# Mutating a minibinder against a MarR-type protein

The target is an HTH marR-type domain-containing protein from Alphaproteobacteria.

Target sequence: MIEKQPPVSVSRWELLDDNGRDHSFRALVYDLLSVGIRMQEVRDRLAKIIGVTGPQYAILMTVAHMQDNECGAGVHAVAKRMHVSGPFVTAQVNLLVKANLVAKNPNPADGRGVSLRLTGLGAAQLAAIEPEIQKANNAFFGPLSAEDFRILGELAAQLEQSSELAVKTVGD

Starting binder sequence: SEELERAREEYEKAKREYQRHKEAVEANDDDDDDETDILLVKLGLAEEAYKRAAIKLYLAEYRQ

All structures and binding effects here are predictions from modelled interfaces, not measurements.

## 1. Tyr62 to His

The starting binder is our first baseline, the design to beat. Its Tyr62, late in the second helix, rests against the target's Tyr30. What happens if it becomes His?

Result: The mutant is predicted to bind better and becomes the baseline. The smaller, more polar His62 only grazes target Tyr30, so the contacts do not explain the gain.

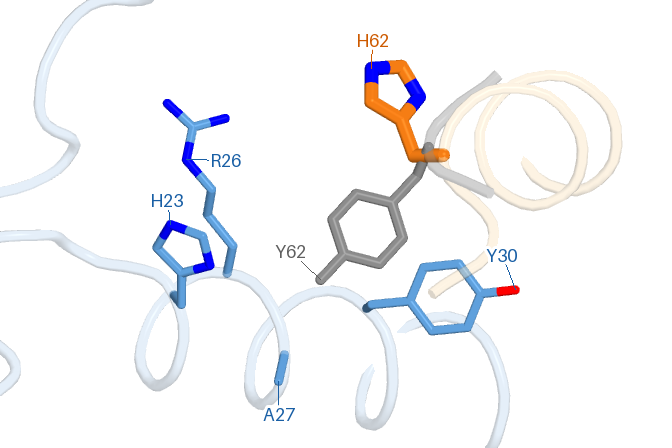
Tyr62 to His near target His23, Arg26, Ala27 and Tyr30, with the old side chain gray, the new one orange and the target blue. Throughout, dashed lines are the polar contacts of just the one model drawn; only those that persist from model to model count as bonds in the text.

## 2. Leu59 to Pro

Binder Leu59, on the same helix, lies against target Tyr30, Leu33 and Ser34. How does Pro fare here?

Result: It underperforms badly in silico, and the model cannot place the binder reliably. Proline lacks a backbone amide hydrogen, so it probably disrupts the helix while also giving up leucine's hydrophobic contact.

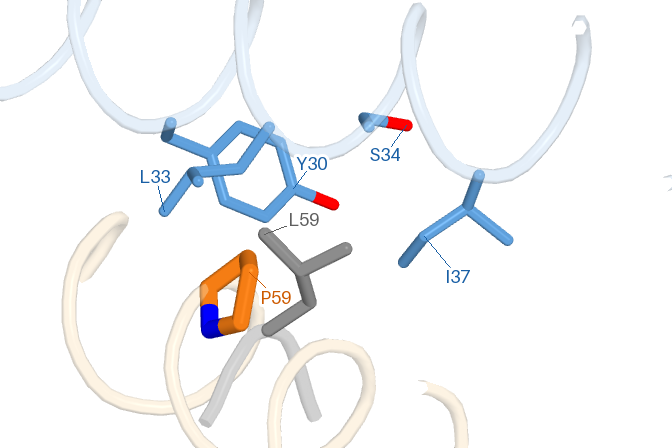
Leu59 to Pro, with target Tyr30, Leu33, Ser34 and Ile37.

## 3. Leu45 to Phe and Gln64 to Glu

The binder's Leu45, midway along the second helix, touches target Thr53 and Pro55, while its terminal Gln64 meets target Ala27 and Tyr30. What do an aromatic ring and a negative charge do in their places?

Result: Predicted binding is worse, and the baseline stays. Neither new residue keeps a stable contact with the target, and either loss could be responsible.

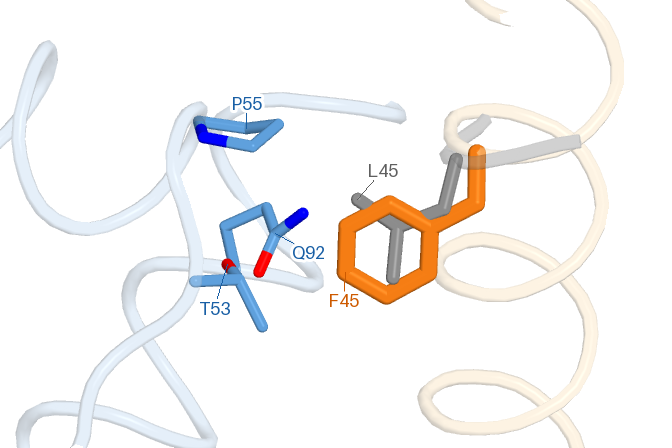
Leu45 to Phe, with target Thr53, Pro55 and Gln92.

## 4. Asp37 to Phe

Early in the second helix, binder Asp37 sits against target Ala91 and Asn94 and hydrogen-bonds to the latter. Is Phe a good trade?

Result: This mutant is predicted to bind far worse. Phe37 merely brushes those residues, and its ring cannot make the hydrogen bond. Binder His62 settles against target Tyr30, but binder Leu40 leaves target Ala91 and binder Arg52 leaves target Ile37. The short polar side chain seems to help position the helix.

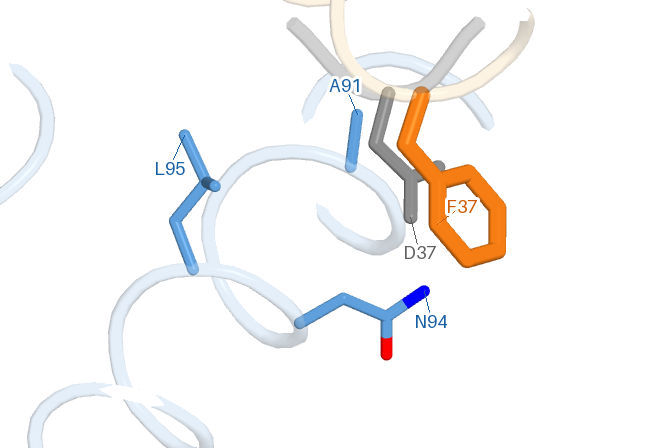
Asp37 to Phe, with target Ala91, Asn94 and Leu95.

## 5. Gln64 to Val

Gln64, in the binder's tail, touches target Ala27 and Tyr30. Does a small hydrophobic Val make a difference?

Result: Predicted binding is about the same, so Gln stays. Val64 keeps the contact with target Tyr30 but not Ala27, suggesting that the latter matters little.

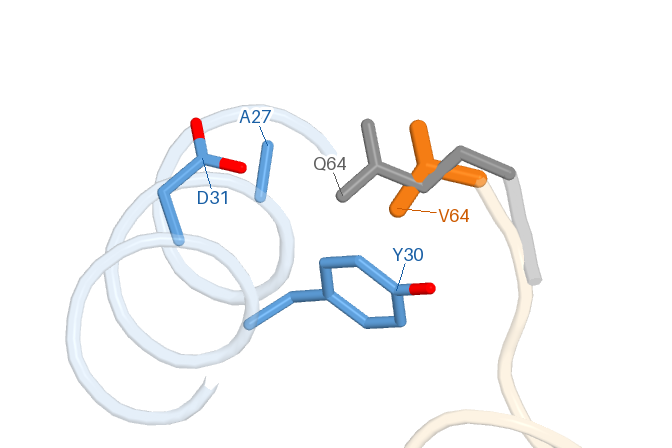
Gln64 to Val, with target Ala27, Tyr30 and Asp31.

## 6. Ile38 to Gln and Glu48 to Pro

On the binder's second helix, Ile38 grazes target Leu95, and Glu48 lies near the like charge of target Asp44. What follows from Gln at 38 and Pro at 48?

Result: The pair underperforms by a wide margin in silico, with no dependable binding geometry. A mid-helix proline is the likelier cause, though the mutations are not tested separately.

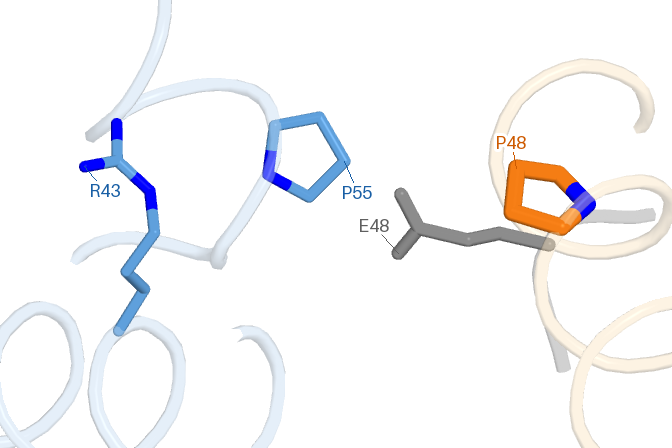
Glu48 to Pro, with target Arg43 and Pro55.

## 7. Asp37 to Glu and Gly44 to Lys

Binder Asp37 hydrogen-bonds to target Asn94, and binder Gly44, two turns along, just reaches target Phe88. How does the interface respond to longer side chains at both?

Result: Binding is predicted to be much worse, and the model finds no convincing complex. Lysine may need room that glycine's position lacks, or the longer acid may fit poorly.

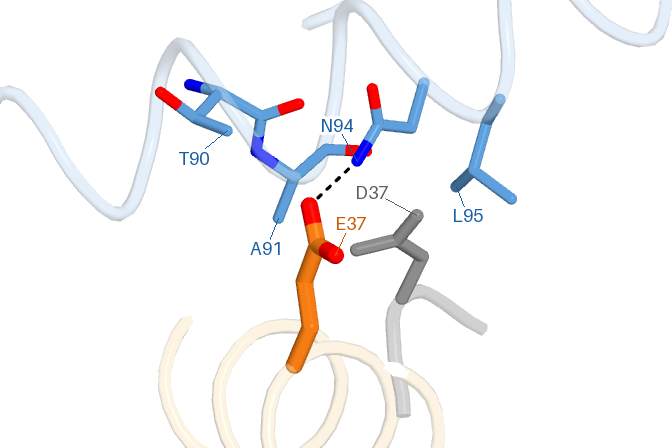
Asp37 to Glu, with target Thr90, Ala91, Asn94 and Leu95.

## 8. Asp37 to Glu and Gly44 to Ala

Again Glu replaces the binder's Asp37 beside target Ala91 and Asn94, but now Gly44, near target Phe88, gains only a methyl group. What should we expect?

Result: This mutant too is predicted to bind far worse. Glu37 keeps the hydrogen bond to target Asn94 but loses Ala91, while Ala44 meets target Phe88. Binder His62 gains contact with target Tyr30, but binder Leu40 loses target Ala91 and binder Arg52 no longer lies against target Gln40. Either enlargement could be nudging the helix out of place.

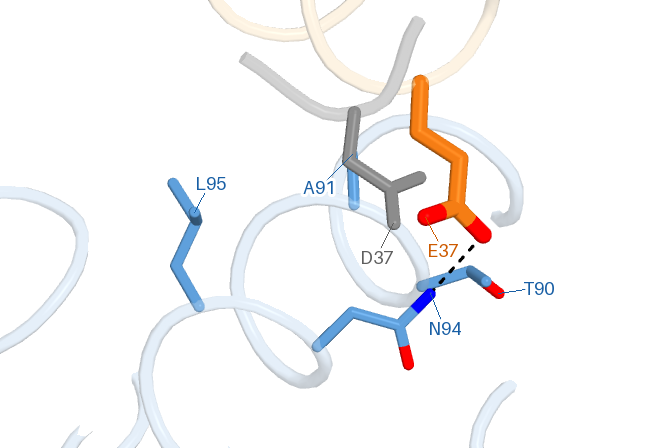
Asp37 to Glu, with target Thr90, Ala91, Asn94 and Leu95.

## 9. Asp37 to Tyr and Glu48 to Tyr

Binder Asp37 bonds to target Asn94, while binder Glu48 sits close to target Asp44. Can tyrosines stand in for both acids?

Result: In silico the mutant underperforms severely, and its placement on the target is uncertain. Bulk at 37 is a plausible cause, given the result with Phe, but Tyr48 may contribute.

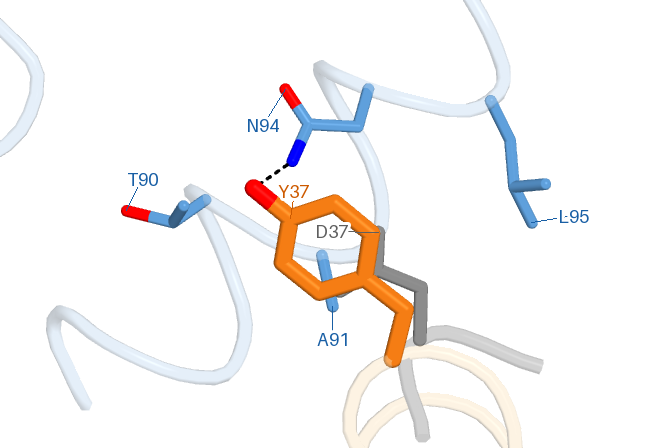
Asp37 to Tyr, with target Thr90, Ala91, Asn94 and Leu95.

## 10. Ile55 to Met and Leu59 to Ile

Binder Ile55 touches target Ile37, and one turn later binder Leu59 spans target Tyr30, Leu33 and Ser34. Do these swaps among hydrophobic residues matter?

Result: They do, and the mutant is predicted to bind worse. Met55 still meets target Ile37, but Ile59 reaches only target Leu33. Binder Tyr58, His62 and Arg63 gain contact with target Tyr30 without making up the difference. Leucine's shape may suit this patch better, although Met55 could share the blame.

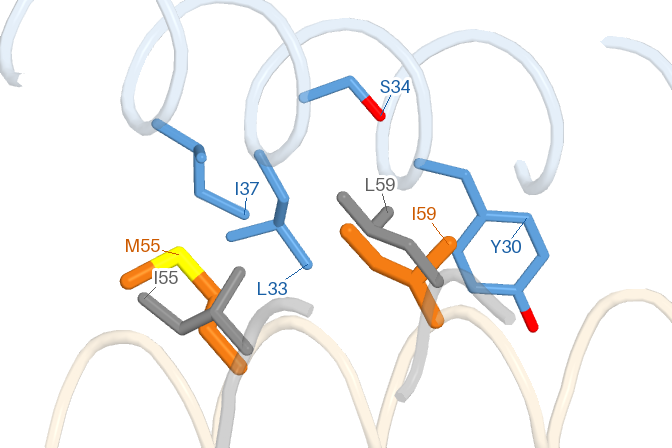
Leu59 to Ile and Ile55 to Met, with target Tyr30, Leu33, Ser34 and Ile37.

## 11. Gly44 to Val and Glu48 to Lys

The binder's Gly44 lightly touches target Phe88, and its Glu48 is near target Asp44. What comes of adding a branched side chain and reversing the charge?

Result: Predicted binding is far worse, with no trustworthy arrangement of the two proteins. Lys could in principle pair with target Asp44, but target Arg43 is also nearby. Val44 may also crowd the interface, as every mutant enlarging Gly44 fares badly.

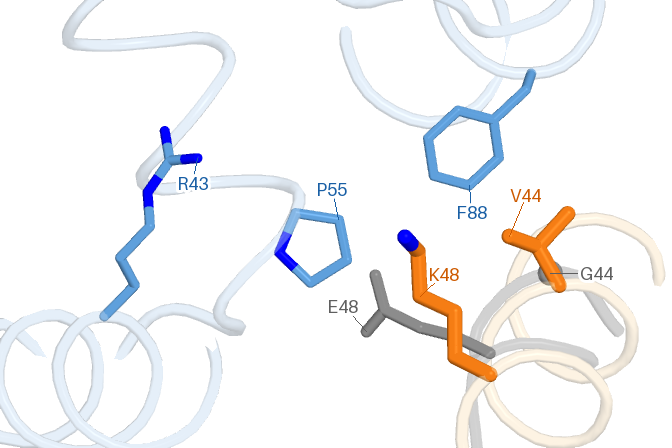
Glu48 to Lys and Gly44 to Val, with target Arg43, Pro55 and Phe88.

## 12. Glu48 to Ala

Binder Glu48 still carries its negative charge close to target Asp44. What if we simply trim it to Ala?

Result: The mutant underperforms the baseline in silico. Ala48 makes no lasting target contact, and binder Arg52 loses both its hydrogen bond to target Gln40 and its salt bridge to target Asp44. A larger residue at 48 may help hold that arginine in place, so removing a like charge is not enough.

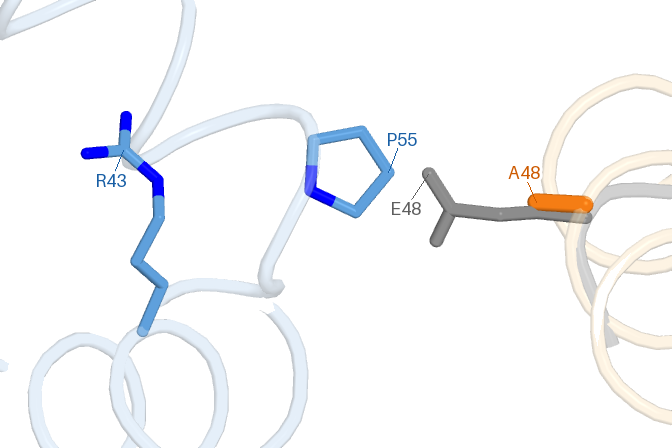
Glu48 to Ala, with target Arg43 and Pro55.

## 13. Leu40 to Ile and Leu45 to Asn

On the binder's second helix, Leu40 contacts target Ala91, and Leu45 contacts target Thr53 and Pro55. How do Ile and the polar Asn compare?

Result: Together they outperform the baseline in silico, and both are carried forward. Ile40 keeps target Ala91, while Asn45 lightly touches target Pro55, Phe88 and Gln92. A compact amide may suit that partly polar spot, but neither mutation can be credited alone.

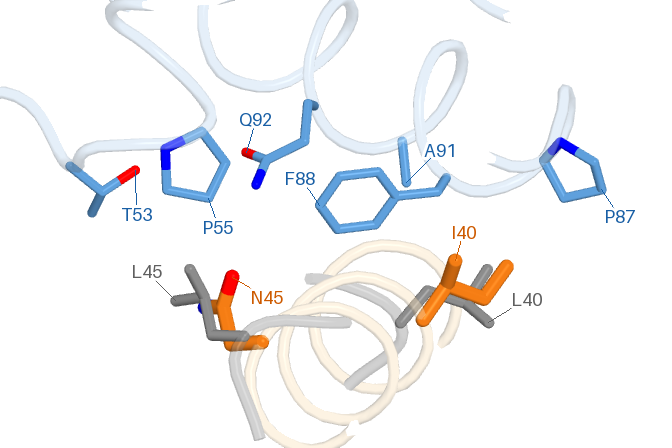
Leu40 to Ile and Leu45 to Asn, with target Thr53, Pro55, Pro87, Phe88, Ala91 and Gln92.

## 14. Thr36 to Lys and Glu48 to Leu

Binder Thr36, early in the second helix, has no regular target partner, and Glu48 now skims target Gln40 and Pro55. What do Lys and Leu bring?

Result: The mutant is predicted to bind better and becomes the baseline. Lys36 stays clear of the target, whereas Leu48 nestles against target Pro55 and Phe88. Leucine plausibly removes the like charge while filling nonpolar space that Ala cannot, though an indirect effect of Lys36 remains possible.

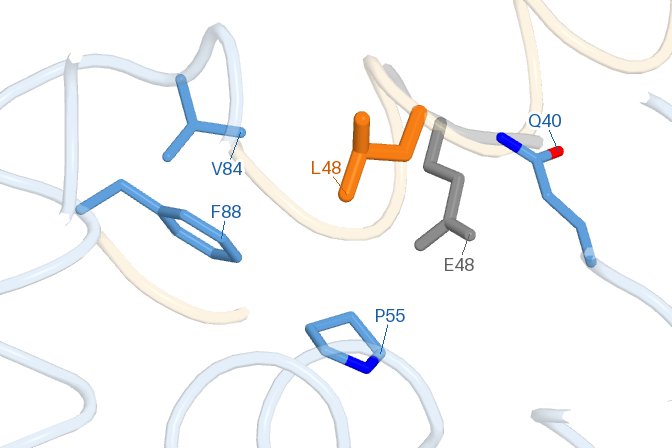
Glu48 to Leu, with target Gln40, Pro55, Val84 and Phe88.

## 15. Glu23 to Ala and Ile38 to Glu

Neither Glu23, on the binder's first helix, nor Ile38, on its second, consistently touches the target in this baseline. Does removing one charge and adding another matter?

Result: The mutant performs about equally in silico and is not kept. Both new residues also stay off the target, which probably explains the tie.

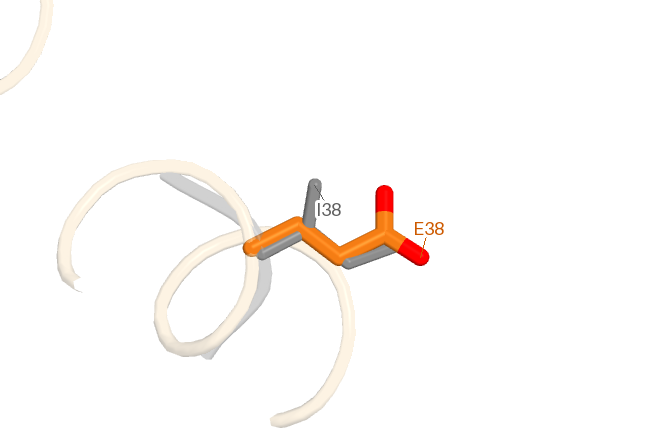
Ile38 to Glu, with no target residue close enough to draw.

## 16. Lys13 to Glu and Ile55 to Val

Binder Lys13, on the first helix, makes no persistent target contact, and binder Ile55 leans on target Ile37. What is the effect of reversing one's charge and shortening the other?

Result: Predicted binding hardly changes, and the baseline stands. Glu13 remains off the interface, while Val55 touches target Leu33 and Ile37, apparently serving as well as Ile.

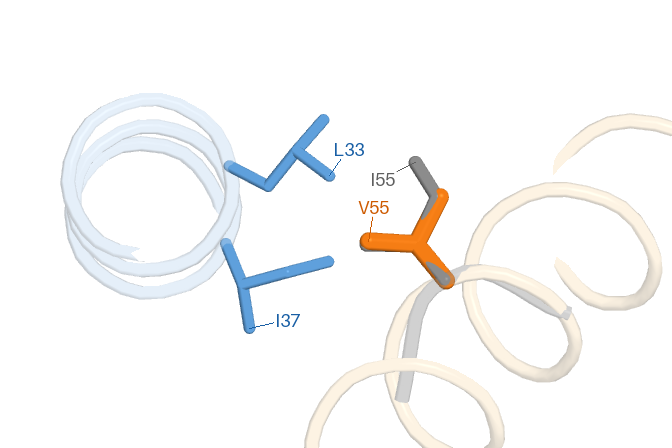
Ile55 to Val, with target Leu33 and Ile37.

## 17. Glu35 to Leu and Ile55 to Val

Val again replaces binder Ile55 beside target Ile37, now with Leu for Glu35, a second-helix residue lacking a firm target contact. Where does this pair land?

Result: It is level with the baseline in silico and is set aside. Val55 again meets target Leu33 and Ile37, and Leu35 finds no target surface to cover.

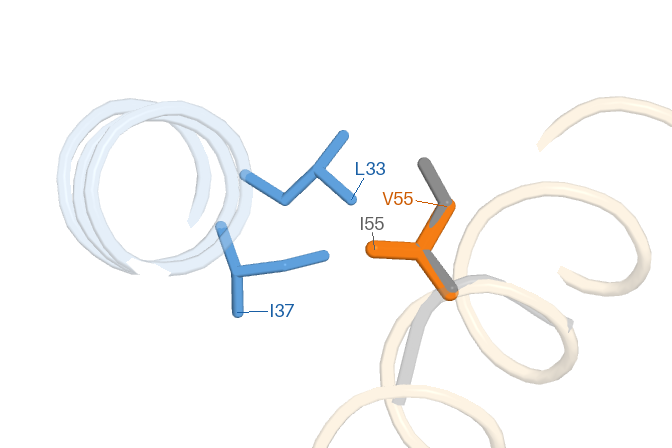
Ile55 to Val, with target Leu33 and Ile37.

## 18. Asp37 to Tyr and Arg63 to Lys

Binder Asp37 hydrogen-bonds to target Asn94, and Arg63, in the binder's tail, does the same to target Tyr30. How do Tyr and Lys perform?

Result: This mutant is predicted to bind worse. Tyr37 touches target Ala91 but loses Asn94, and Lys63 only brushes target Tyr30. Binder Asp34 also loses its salt bridge to target Lys98. A new hydrogen bond from binder Asn45 to target Gln92 seems too little to offset these polar losses.

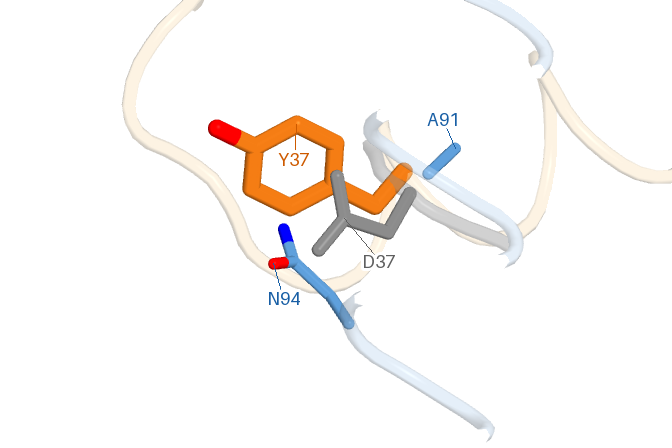
Asp37 to Tyr, with target Ala91 and Asn94.

## 19. Ile55 to Val

Binder Ile55 rests on target Ile37. What does Val do with no accompanying mutation?

Result: Binding is predicted to be much the same, so Ile stays. Val55 contacts target Leu33 and Ile37, suggesting that either branched hydrophobic residue fits.

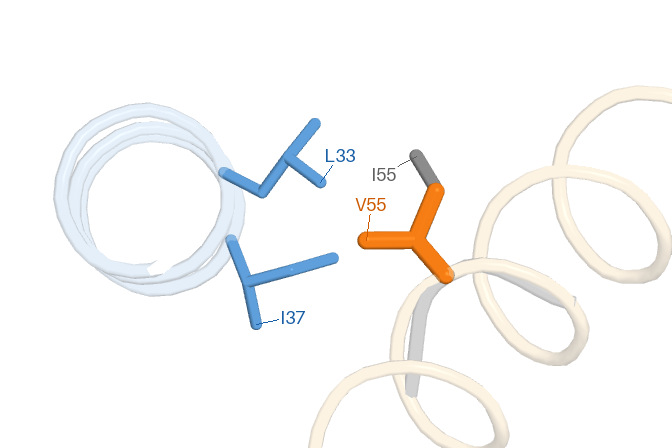
Ile55 to Val, with target Leu33 and Ile37.

## What the target wants

The best design is mutant 14, which carries Thr36 to Lys, Leu40 to Ile, Leu45 to Asn, Glu48 to Leu and Tyr62 to His. It is predicted to bind far better than the starting binder, with a confidently modelled interface.

Final binder sequence: SEELERAREEYEKAKREYQRHKEAVEANDDDDDDEKDILIVKLGNAELAYKRAAIKLYLAEHRQ

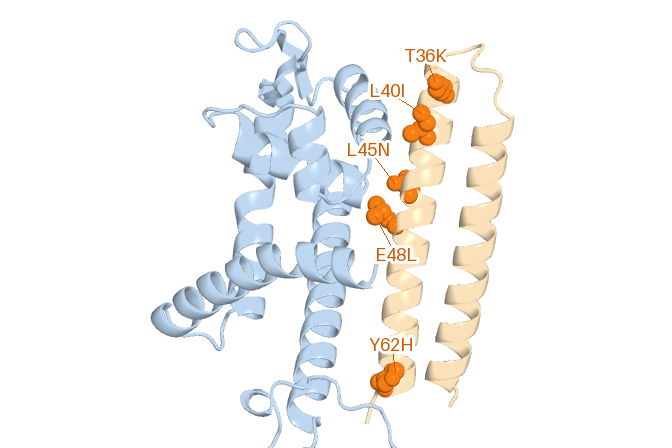
The final complex, with the target pale blue, the binder pale orange and the side chains that differ from the start as orange spheres.

The predictions favor an interface carried by the binder's second helix, with hydrophobic patches held between polar contacts. At one end, binder Asp34 pairs with target Lys98, and a short acid at 37 hydrogen-bonds to target Asn94. Binder Ile40 and Val41 cover target Ala91, with Val41 also reaching target Gln92 and Leu95.

In the middle, they favor Gly at binder position 44, Asn at 45 alongside Ile40, and Leu at 48 against target Pro55 and Phe88, although these preferences come from paired mutations. Binder Arg52 supplies a long, positive side chain for target Gln40 and Asp44.

At the far end, binder Ile55 (or Val), Lys56, Tyr58 and Leu59 cover the patch around target Leu33 and Ile37. Binder Leu59, His62 and Arg63 gather around target Tyr30, with hydrogen bonds from the Leu59 backbone and from Arg63.

The predictions argue against proline within this helix, larger residues at 37 or 44, and trimming 48 to Ala. They show little to gain from the changes tried at binder positions 13, 23, 35 and 38, which stay off the target in the final design.